# Nanobody design against a Myxococcales TerB family protein

The target was a TerB family tellurite resistance protein from Myxococcales, or possibly one domain of it.

Target sequence: MSNDNSLVDALAFLYVTFGQATDGTLTADEMRTLAEKLGKRAPELSLEQLGQVLRSTVTAYKGVGSREEKIERAQQHAAVLRDSVDEGMRQAIINDLSAIAAADGEVSDQEQAFIARTAQTLGVALPS

Starting nanobody, numbered sequentially along the chain: QVQLVESGGGSAQPGGSLRLSCAVSGSSFAVYTMGWFRQAPGKQRELVARIRSGTGITNYADSVKGRFTISRDNGWNTVYLQSNSLKPEDSAVYYCNVKVLRLDDFGVASYWGQGTQVTVSS

Predicted starting complex, target first:
């Protein structure tokens, strides 16, 4: 996991910020769905490598200041992804966030707002 | 803290079928793979079938391809092995295995069930 894995690092930060900053706690169902979706986007990673990406991502996330700064950093990663991946992948990212939000049932207003902002950044439609 | 409970084993005739189930319970983990291994007396434990979370990619031992099908429920609470066209060579103790990512430290762990006997008469 070096500088050459910027796609998975950006996805990981975006997804971790979504789960941690919108309601303050990732549930087991949300974390499972998050790991599932990241693994799908980077199928060449071993489970051990995926764990390393998540550990480094949480460390980076905790090192960012306020909740608002964490969300802004996540949107910076979304903007990089917009410029780096095709529309199909950008739509897949939004679908992943929606699946993570729905993993434990109800989607909160904060989760909906984060998904909507991220879809605007990525230039794609919200899933119905 | 993860518990695996296999069921569905038993006796079958050659050409018959059995459906194995493995219920996974516990907290503080995310499932990455679920699978079935088997061990006949005097032999090493061998992979039968595995399914990866997220992608749904499956792997089968050559000896069971076309006869066995692995599946899981959407919640990752249960993995199944549909075992068709059974042969005496399929007789073994079948073990459920899950690999997980622990939520507290993102470490990897592997858990095994107690095993369920499948016996195909010769």
């Amino acid at each position: 996991m070096s500088n050459d894995n910027s796609l998975v690092d950006a996805l990981a930060f975006l997804y971790v910020t979504f789960g941690q900053a919108t309601d303050g706690t990732l549930t087991a169902d949300e974390m499972r769905t998050l790991a599932e979706k990241l693994g799908k986007r980077a199928p060449e990673l071993s489970l051990e490598q995926l764990g390393q990406v998540l550990r480094s991502t949480v460390t980076a996330y905790k090192g960012v200041g306020s909740r608002e700064e964490k969300i802004e950093r996540a949107q910076q990663h979304a903007a990089v992804l917009r410029d780096s991946v095709d529309e199909g992948m950008r739509q897949a990212i939004i679908n992943d966030l929606s699946a993570i939000a729905a993993a434990d049932g109800e989607v909160s207003d904060q989760e909906q707002a984060f998904i909507a902002r991220t879809a605007q950044t990525l230039g794609v439609a919200l899933p119905s | 803290q993860v518990q695996l409970v296999e069921s569905g084993g038993g006796s079958a005739q050659p050409g018959g079928s059995l459906r194995l189930s493995c219920a996974v319970s516990g907290s503080s983990f995310a499932v990455y793979t679920m699978g079935w291994f088997r061990q006949a007396p005097g032999k090493q434990r061998e992979l039968v079938a595995r399914i990866r979370s997220g992608t749904g990619i499956t792997n089968y031992a050559d000896s069971v391809k076309g006869r066995f099908t692995i599946s899981r429920d959407n919640g990752w609470n249960t993995v199944y092995l549909q075992s068709n066209s059974l042969k005496p060579e399929d007789s073994a103790v079948y073990y459920c295995n899950v690999k997980v990512l622990r939520l507290d430290d993102f470490g990897v762990a592997s858990y095994w069930g107690q095993g369920t006997q499948v016996t195909v008469s010769s």

Every structure described here, and every gain, loss or tie, is a computed estimate rather than a measurement.

## 1. R52K

The R52K mutant was predicted to be a weaker hit than its parent, the best design so far. In the binder's CDR2, Arg52 had hydrogen bonded to the backbone of target Gly39 and Pro43, where a helix gives way to a loop. Lys52 made no stable contact, although neighbouring Ser53 now touched target Arg32. Lysine keeps the charge, but its single amine probably could not bridge backbone carbonyls as the broad guanidinium group did.

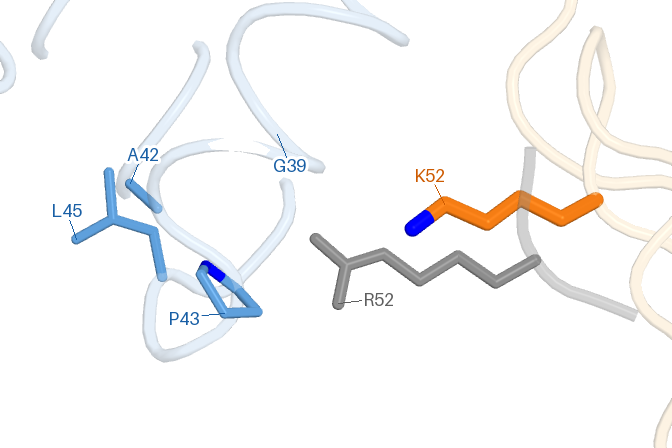
Close-up of R52K near target Gly39, Ala42, Pro43 and Leu45, with the old side chain in gray, the new one in orange and target residues in blue. Here and below, any dashes link polar atoms that lie close in one sampled model; the description keeps to bonds found in a majority of the models.

## 2. S53T and D105Q

With S53T and D105Q, the predicted interaction suffered badly. Binder Ser53 in CDR2 had only grazed target Glu36, and Asp105 in CDR3 had only grazed target Arg55. The mutant could not be placed confidently on the target. Such marginal contacts did not explain the loss, and neither substitution could be singled out.

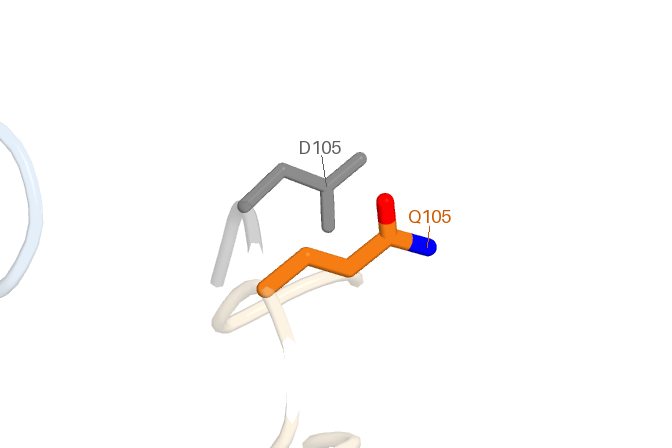
Close-up of D105Q, with no target residue near enough to be drawn.

## 3. F106I

Compared with the parent, F106I produced much looser predicted binding. Phe106 in CDR3 had lain against a largely nonpolar helical patch of the target, formed by Met31, Gly51, Leu54, Arg55 and Val58, while its backbone hydrogen bonded to Arg55. No reliable pose emerged with isoleucine. Being hydrophobic was apparently not enough, and the patch seemed to need a broad ring.

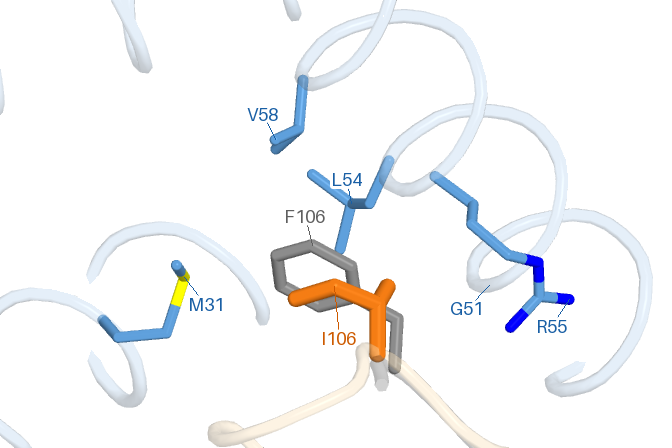
Close-up of F106I with target Met31, Gly51, Leu54, Arg55 and Val58.

## 4. A30F

The A30F substitution tightened the binder's modelled hold on the target. Ala30 in CDR1 had reached only target Arg32, whereas the phenylalanine ring also covered Ala35, Glu36 and Leu47, probably filling space that a methyl group left empty.

Elsewhere, the backbone of binder Phe29 gained a hydrogen bond to target Arg32, and binder Lys99 formed a salt bridge with target Glu48. Binder Leu103 traded target Ala28 for Arg32. This mutant became the parent.

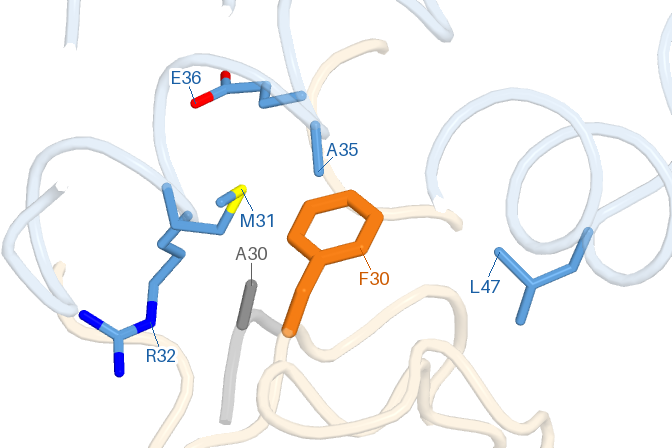
Close-up of A30F with target Met31, Arg32, Ala35, Glu36 and Leu47.

## 5. F30V and G54W

With F30V and G54W, the binder likely ranked below the parent in affinity. Val30 kept only target Arg32, giving up Ala35, Glu36 and Leu47. In CDR2, Gly54 had hardly touched target Glu36, while Trp54 spread over Glu36, Gly39, Leu47 and Leu50. The new ring may have failed to make up for the lost one, or may have carried a cost of its own.

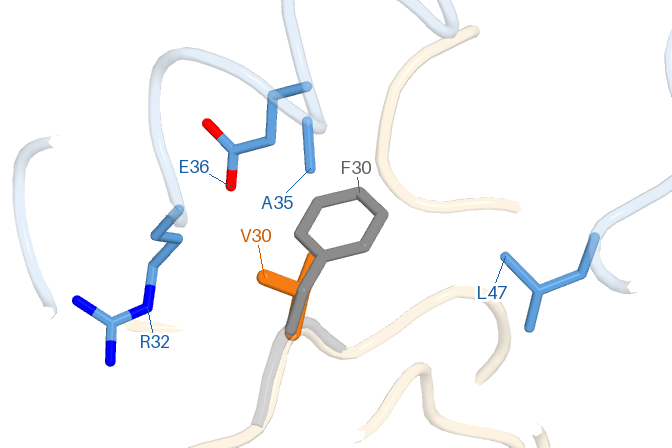
Close-up of F30V with target Arg32, Ala35, Glu36 and Leu47.

## 6. F30V and K99L

Against the target, F30V with K99L made for a far worse predicted binder. Val30 reached only target Met31 and Arg32. In CDR3, Leu99 preserved the contact with target Leu47 but, lacking a charge, lost the salt bridge to Glu48. Binder Phe29 and Leu103 also let go of target Arg32. Both Val30 mutants were consistent with a need for bulk at position 30, though neither isolated it.

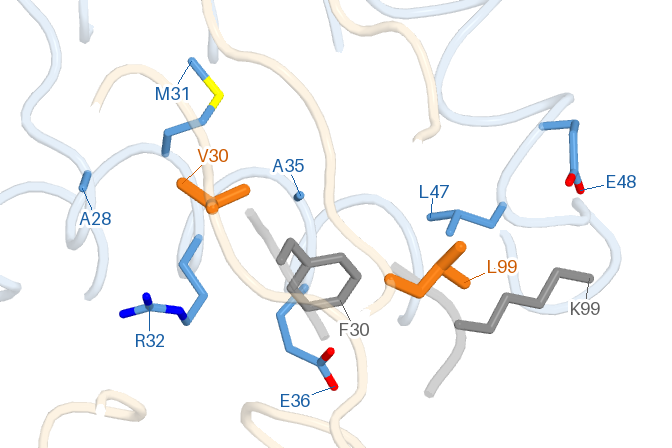
Close-up of F30V and K99L with target residues including Met31, Arg32, Ala35, Glu36, Leu47 and Glu48.

## 7. G107E

The binder with G107E was computed to be a hit comparable to the parent. Gly107 in CDR3 had only brushed target Arg55. Glu107 formed a salt bridge with it, and binder Leu101 gained contacts with target Leu50 and Gly51. An exposed charge pair often repays little more than the cost of shedding water, which might explain the tie. The parent was retained.

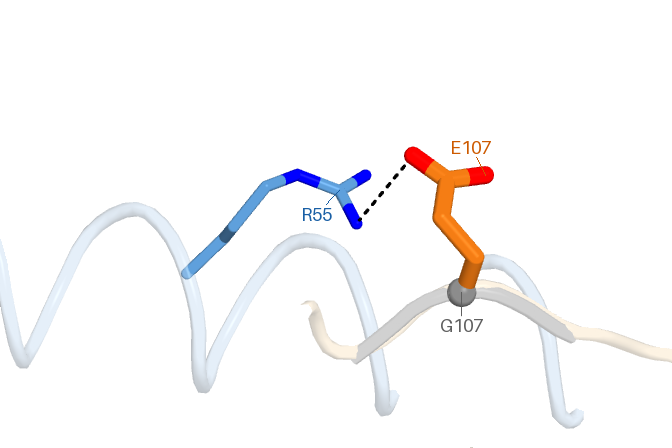
Close-up of G107E with target Arg55.

## 8. G107E and V108P

The modelled interaction benefited from G107E combined with V108P. Glu107 now lay along target Arg55 as well as pairing with its charge. Next to it in CDR3, Pro108 kept valine's contact with target Leu47 but not with Glu48. Binder Tyr32 settled against target Ser46 and gained hydrogen bonds to the backbone of Leu45 and Leu47. Meanwhile, binder Lys99 lost target Leu47 and Glu48, and binder Phe106 lost target Met31.

Since G107E alone had been neutral, the gain pointed to proline, at least alongside Glu107, perhaps because it stiffened the loop in a suitable shape. Both substitutions were carried forward in the new parent.

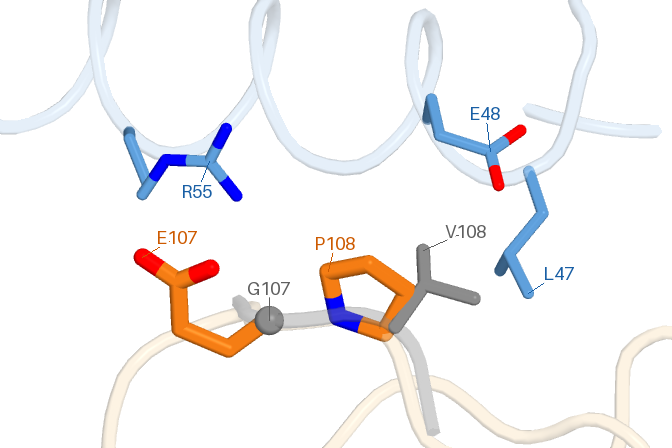
Close-up of V108P and G107E with target Leu47, Glu48 and Arg55.

## 9. D105E and F106D

Relative to the parent, D105E with F106D gave far looser computed binding, and no dependable pose. Binder Asp105 had been at the fringe of target Arg55, while Phe106 had rested on target Leu54 and bonded to Arg55 through its backbone. Putting a small, charged aspartate on that nonpolar surface was the likelier cause, in line with F106I, but a contribution from D105E could not be excluded.

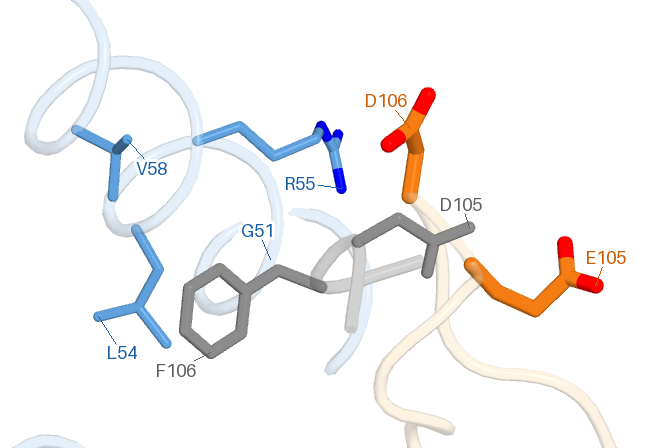
Close-up of F106D and D105E, laid onto the parent's pose, with target Gly51, Leu54, Arg55 and Val58.

## 10. S110D

S110D left the predicted hold neither tighter nor looser. Neither serine nor aspartate at this CDR3 position made lasting contact with the target, so the added charge presumably faced solvent. Binder Phe106 regained target Met31 without evident benefit, and the substitution was not kept.

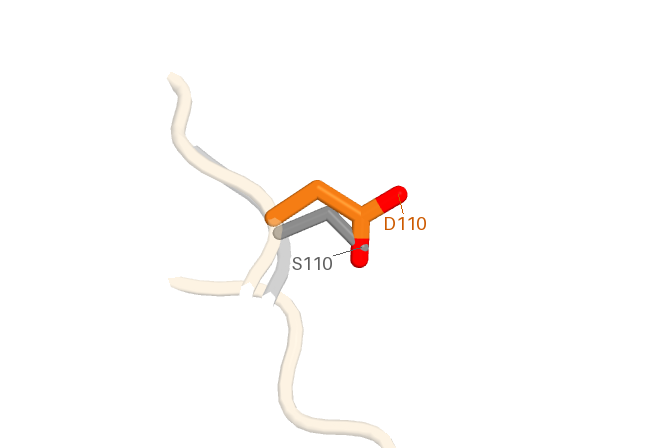
Close-up of S110D, with no target residue close enough to be shown.

## 11. F30L and Y32H

With F30L and Y32H in CDR1, the mutant was expected to rank below the parent as a binder. Leu30 touched the same target residues as Phe30 had: Arg32, Ala35 and Glu36. His32 stayed against target Leu47 but lost Ser46 and tyrosine's hydrogen bonds to the target backbone. Binder Leu101 lost target Gly51, while Phe106 regained Met31. The visible losses centred on the smaller, more polar histidine, although leucine may also have fitted less snugly.

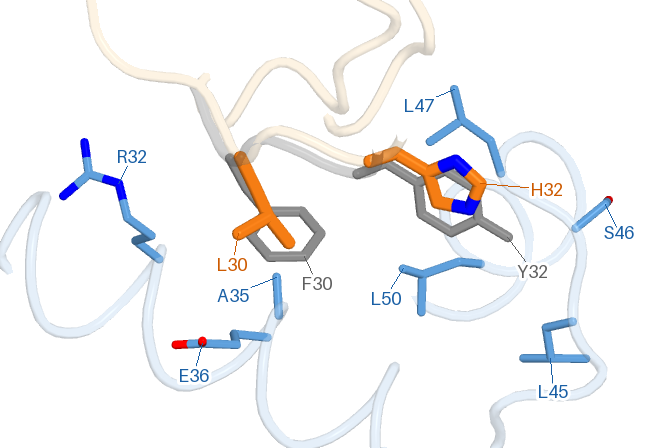
Close-up of F30L and Y32H with target Arg32, Ala35, Glu36, Leu45, Ser46, Leu47 and Leu50.

## 12. L103W

L103W made for a much worse binder in the predictions. Leu103 in CDR3 had sat against target Met31 and Arg32, whereas Trp103 reached Leu26 and Met31, and the whole pose shifted. Binder Phe29 lost its hydrogen bond to target Arg32, and Phe30 left Arg32 and Glu36.

New contacts from binder Phe30, Asn77 and Phe106, to target Leu54, Arg32 and Arg55 respectively, did not compensate. The indole was probably too large to fit without displacing CDR1.

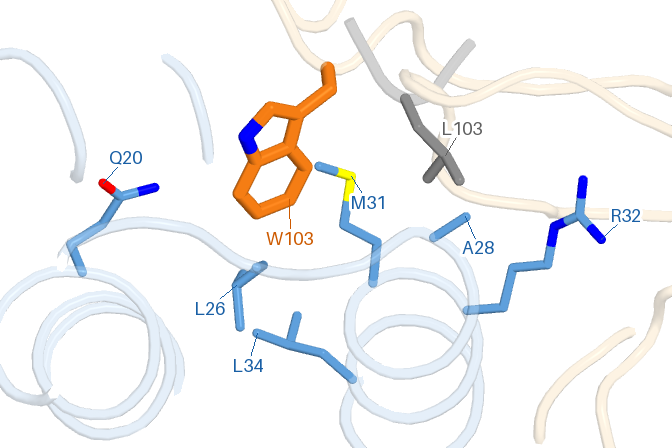
Close-up of L103W with target Gln20, Leu26, Ala28, Met31, Arg32 and Leu34.

## 13. F30L and Y32I

The binder with F30L and Y32I was predicted to be a far weaker hit than the parent. The pose moved, leaving Leu30 with only target Arg32. Ile32 touched target Leu47 and Glu48 but made none of tyrosine's hydrogen bonds. Binder Arg52 lost the backbone of target Pro43 and, like Lys99, paired with Glu48, while binder Leu101 lost target Leu47 and Leu50.

This mutant differed from the F30L and Y32H mutant only at position 32, suggesting that a branched aliphatic side chain suited the site less than a flat ring.

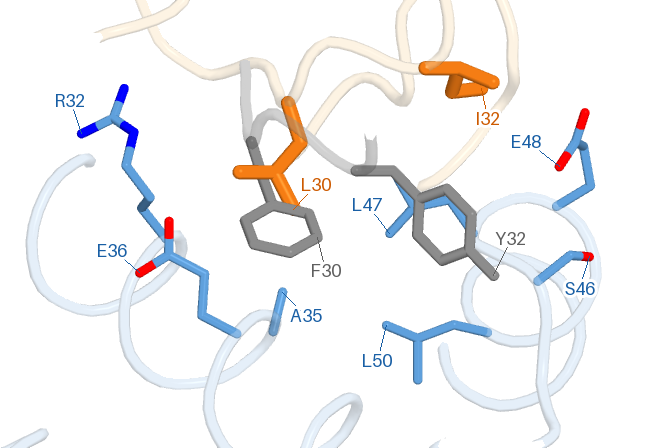
Close-up of F30L and Y32I with target Arg32, Ala35, Glu36, Ser46, Leu47, Glu48 and Leu50.

## 14. T55G and P108K

The computed interaction suffered severely with T55G and P108K, and the complex could not be modelled with confidence. Thr55 in CDR2 had just skimmed target Pro43, and binder Pro108 had rested on target Leu47. Both substitutions could loosen their loops, and lysine also brought a charge to a nonpolar contact, but their effects could not be separated.

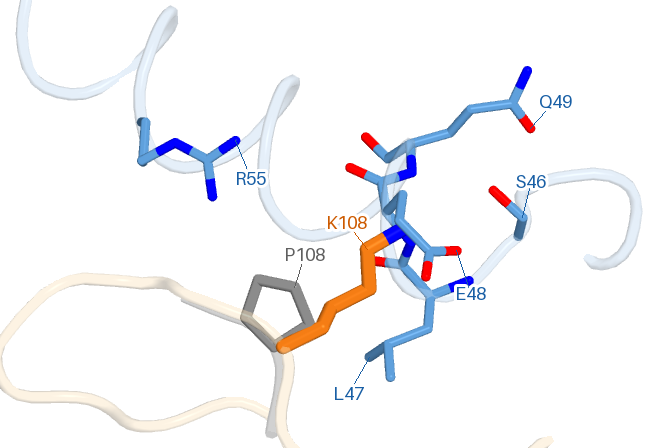
Close-up of P108K, laid onto the parent's pose, with target Ser46, Leu47, Glu48, Gln49 and Arg55.

## 15. Y32F

Compared with the parent, Y32F produced equivalent predicted binding. Without the hydroxyl, binder Phe32 lost the hydrogen bonds to the backbone of target Leu45 and Leu47, yet it stayed against Ser46 and Leu47 and added Leu50. The ring therefore seemed to matter more than the bonds, or the extra packing offset their loss. Tyr32 was kept.

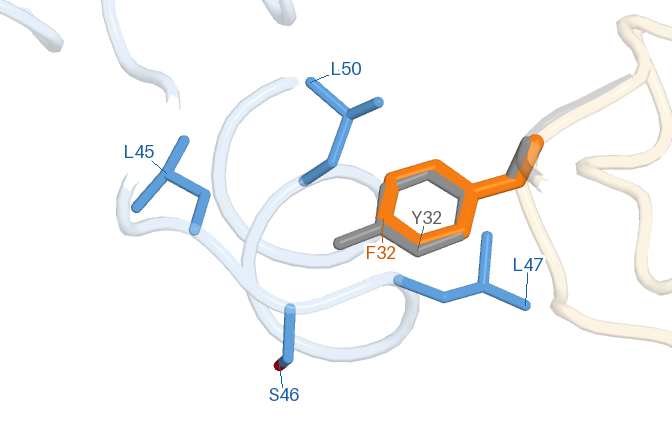
Close-up of Y32F with target Leu45, Ser46, Leu47 and Leu50.

## 16. G54R

G54R loosened the binder's predicted hold. Gly54 in CDR2 had made only glancing contact with target Lys40. Arg54 lay against target Gly39 and Pro43 and hydrogen bonded to the backbone of Pro43 and Leu45, and binder Phe106 regained target Met31. These added contacts did not explain the decline. The turn may favor glycine's backbone freedom, which would also fit the mutant containing G54W.

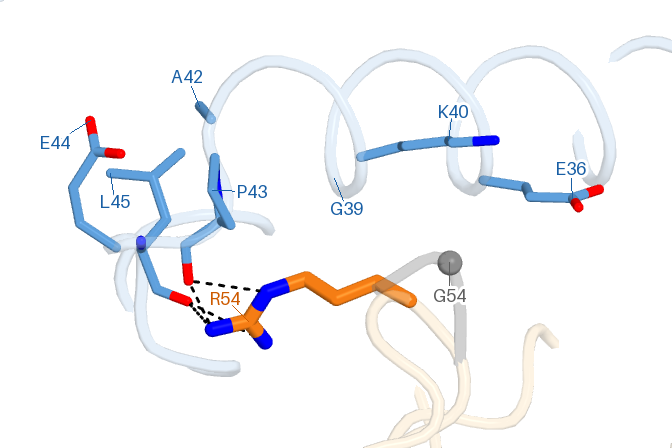
Close-up of G54R with target residues including Gly39, Lys40, Pro43 and Leu45.

## 17. F106W

With F106W, the binder likely ranked above the parent in affinity. Trp106 preserved the contact with target Leu54 and the backbone hydrogen bond to Arg55, and extended to Met31 and Ala35. Binder Lys99 regained target Leu47, and binder Leu103 regained target Ala28. The larger ring appeared to span the patch between the helices better than phenylalanine, isoleucine or aspartate. The substitution was kept.

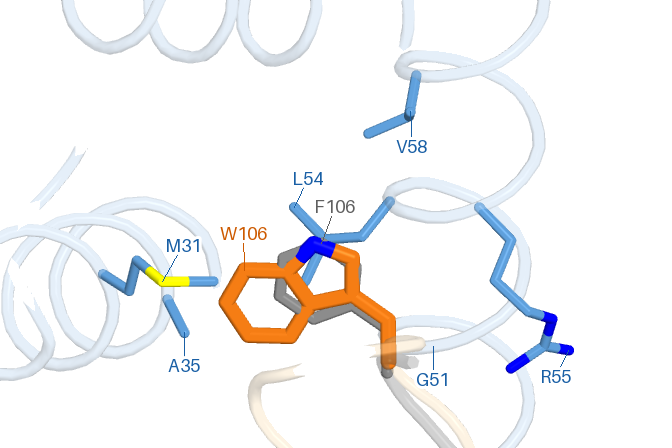
Close-up of F106W with target Met31, Ala35, Gly51, Leu54, Arg55 and Val58.

## Final design and target preferences

The best design carried A30F, F106W, G107E and V108P. It was predicted to bind far better than the starting nanobody, with a confidently modelled interface.

Final sequence: QVQLVESGGGSAQPGGSLRLSCAVSGSSFFVYTMGWFRQAPGKQRELVARIRSGTGITNYADSVKGRFTISRDNGWNTVYLQSNSLKPEDSAVYYCNVKVLRLDDWEPASYWGQGTQVTVSS

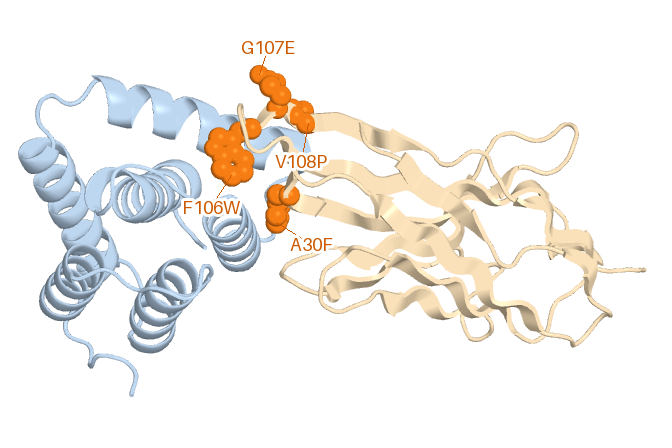
The whole final complex, with the target in pale blue, the binder in pale orange and the side chains that differ from the start as orange spheres.

The predictions favored aromatic rings at three binder positions: tryptophan at 106 over target Met31, Ala35 and Leu54; phenylalanine at 30 over target Arg32, Ala35 and Glu36; and tyrosine or phenylalanine at 32 beside target Ser46 and Leu47. Around these, they favored arginine at 52 to bond with the target backbone near Pro43, leucine at 103 against target Met31 and Arg32, and proline at 108 against target Leu47. Glutamate at 107 complemented target Arg55 but brought no gain alone.

The predictions argued against lysine at 52, isoleucine at 106, tryptophan at 103 and arginine in place of Gly54. Less directly, the paired substitutions also counted against smaller side chains at 30 and 32, aspartate at 106 and lysine at 108. Extra contacts alone did not reliably improve predicted binding, and added bulk helped only where the target seemed to have room for it.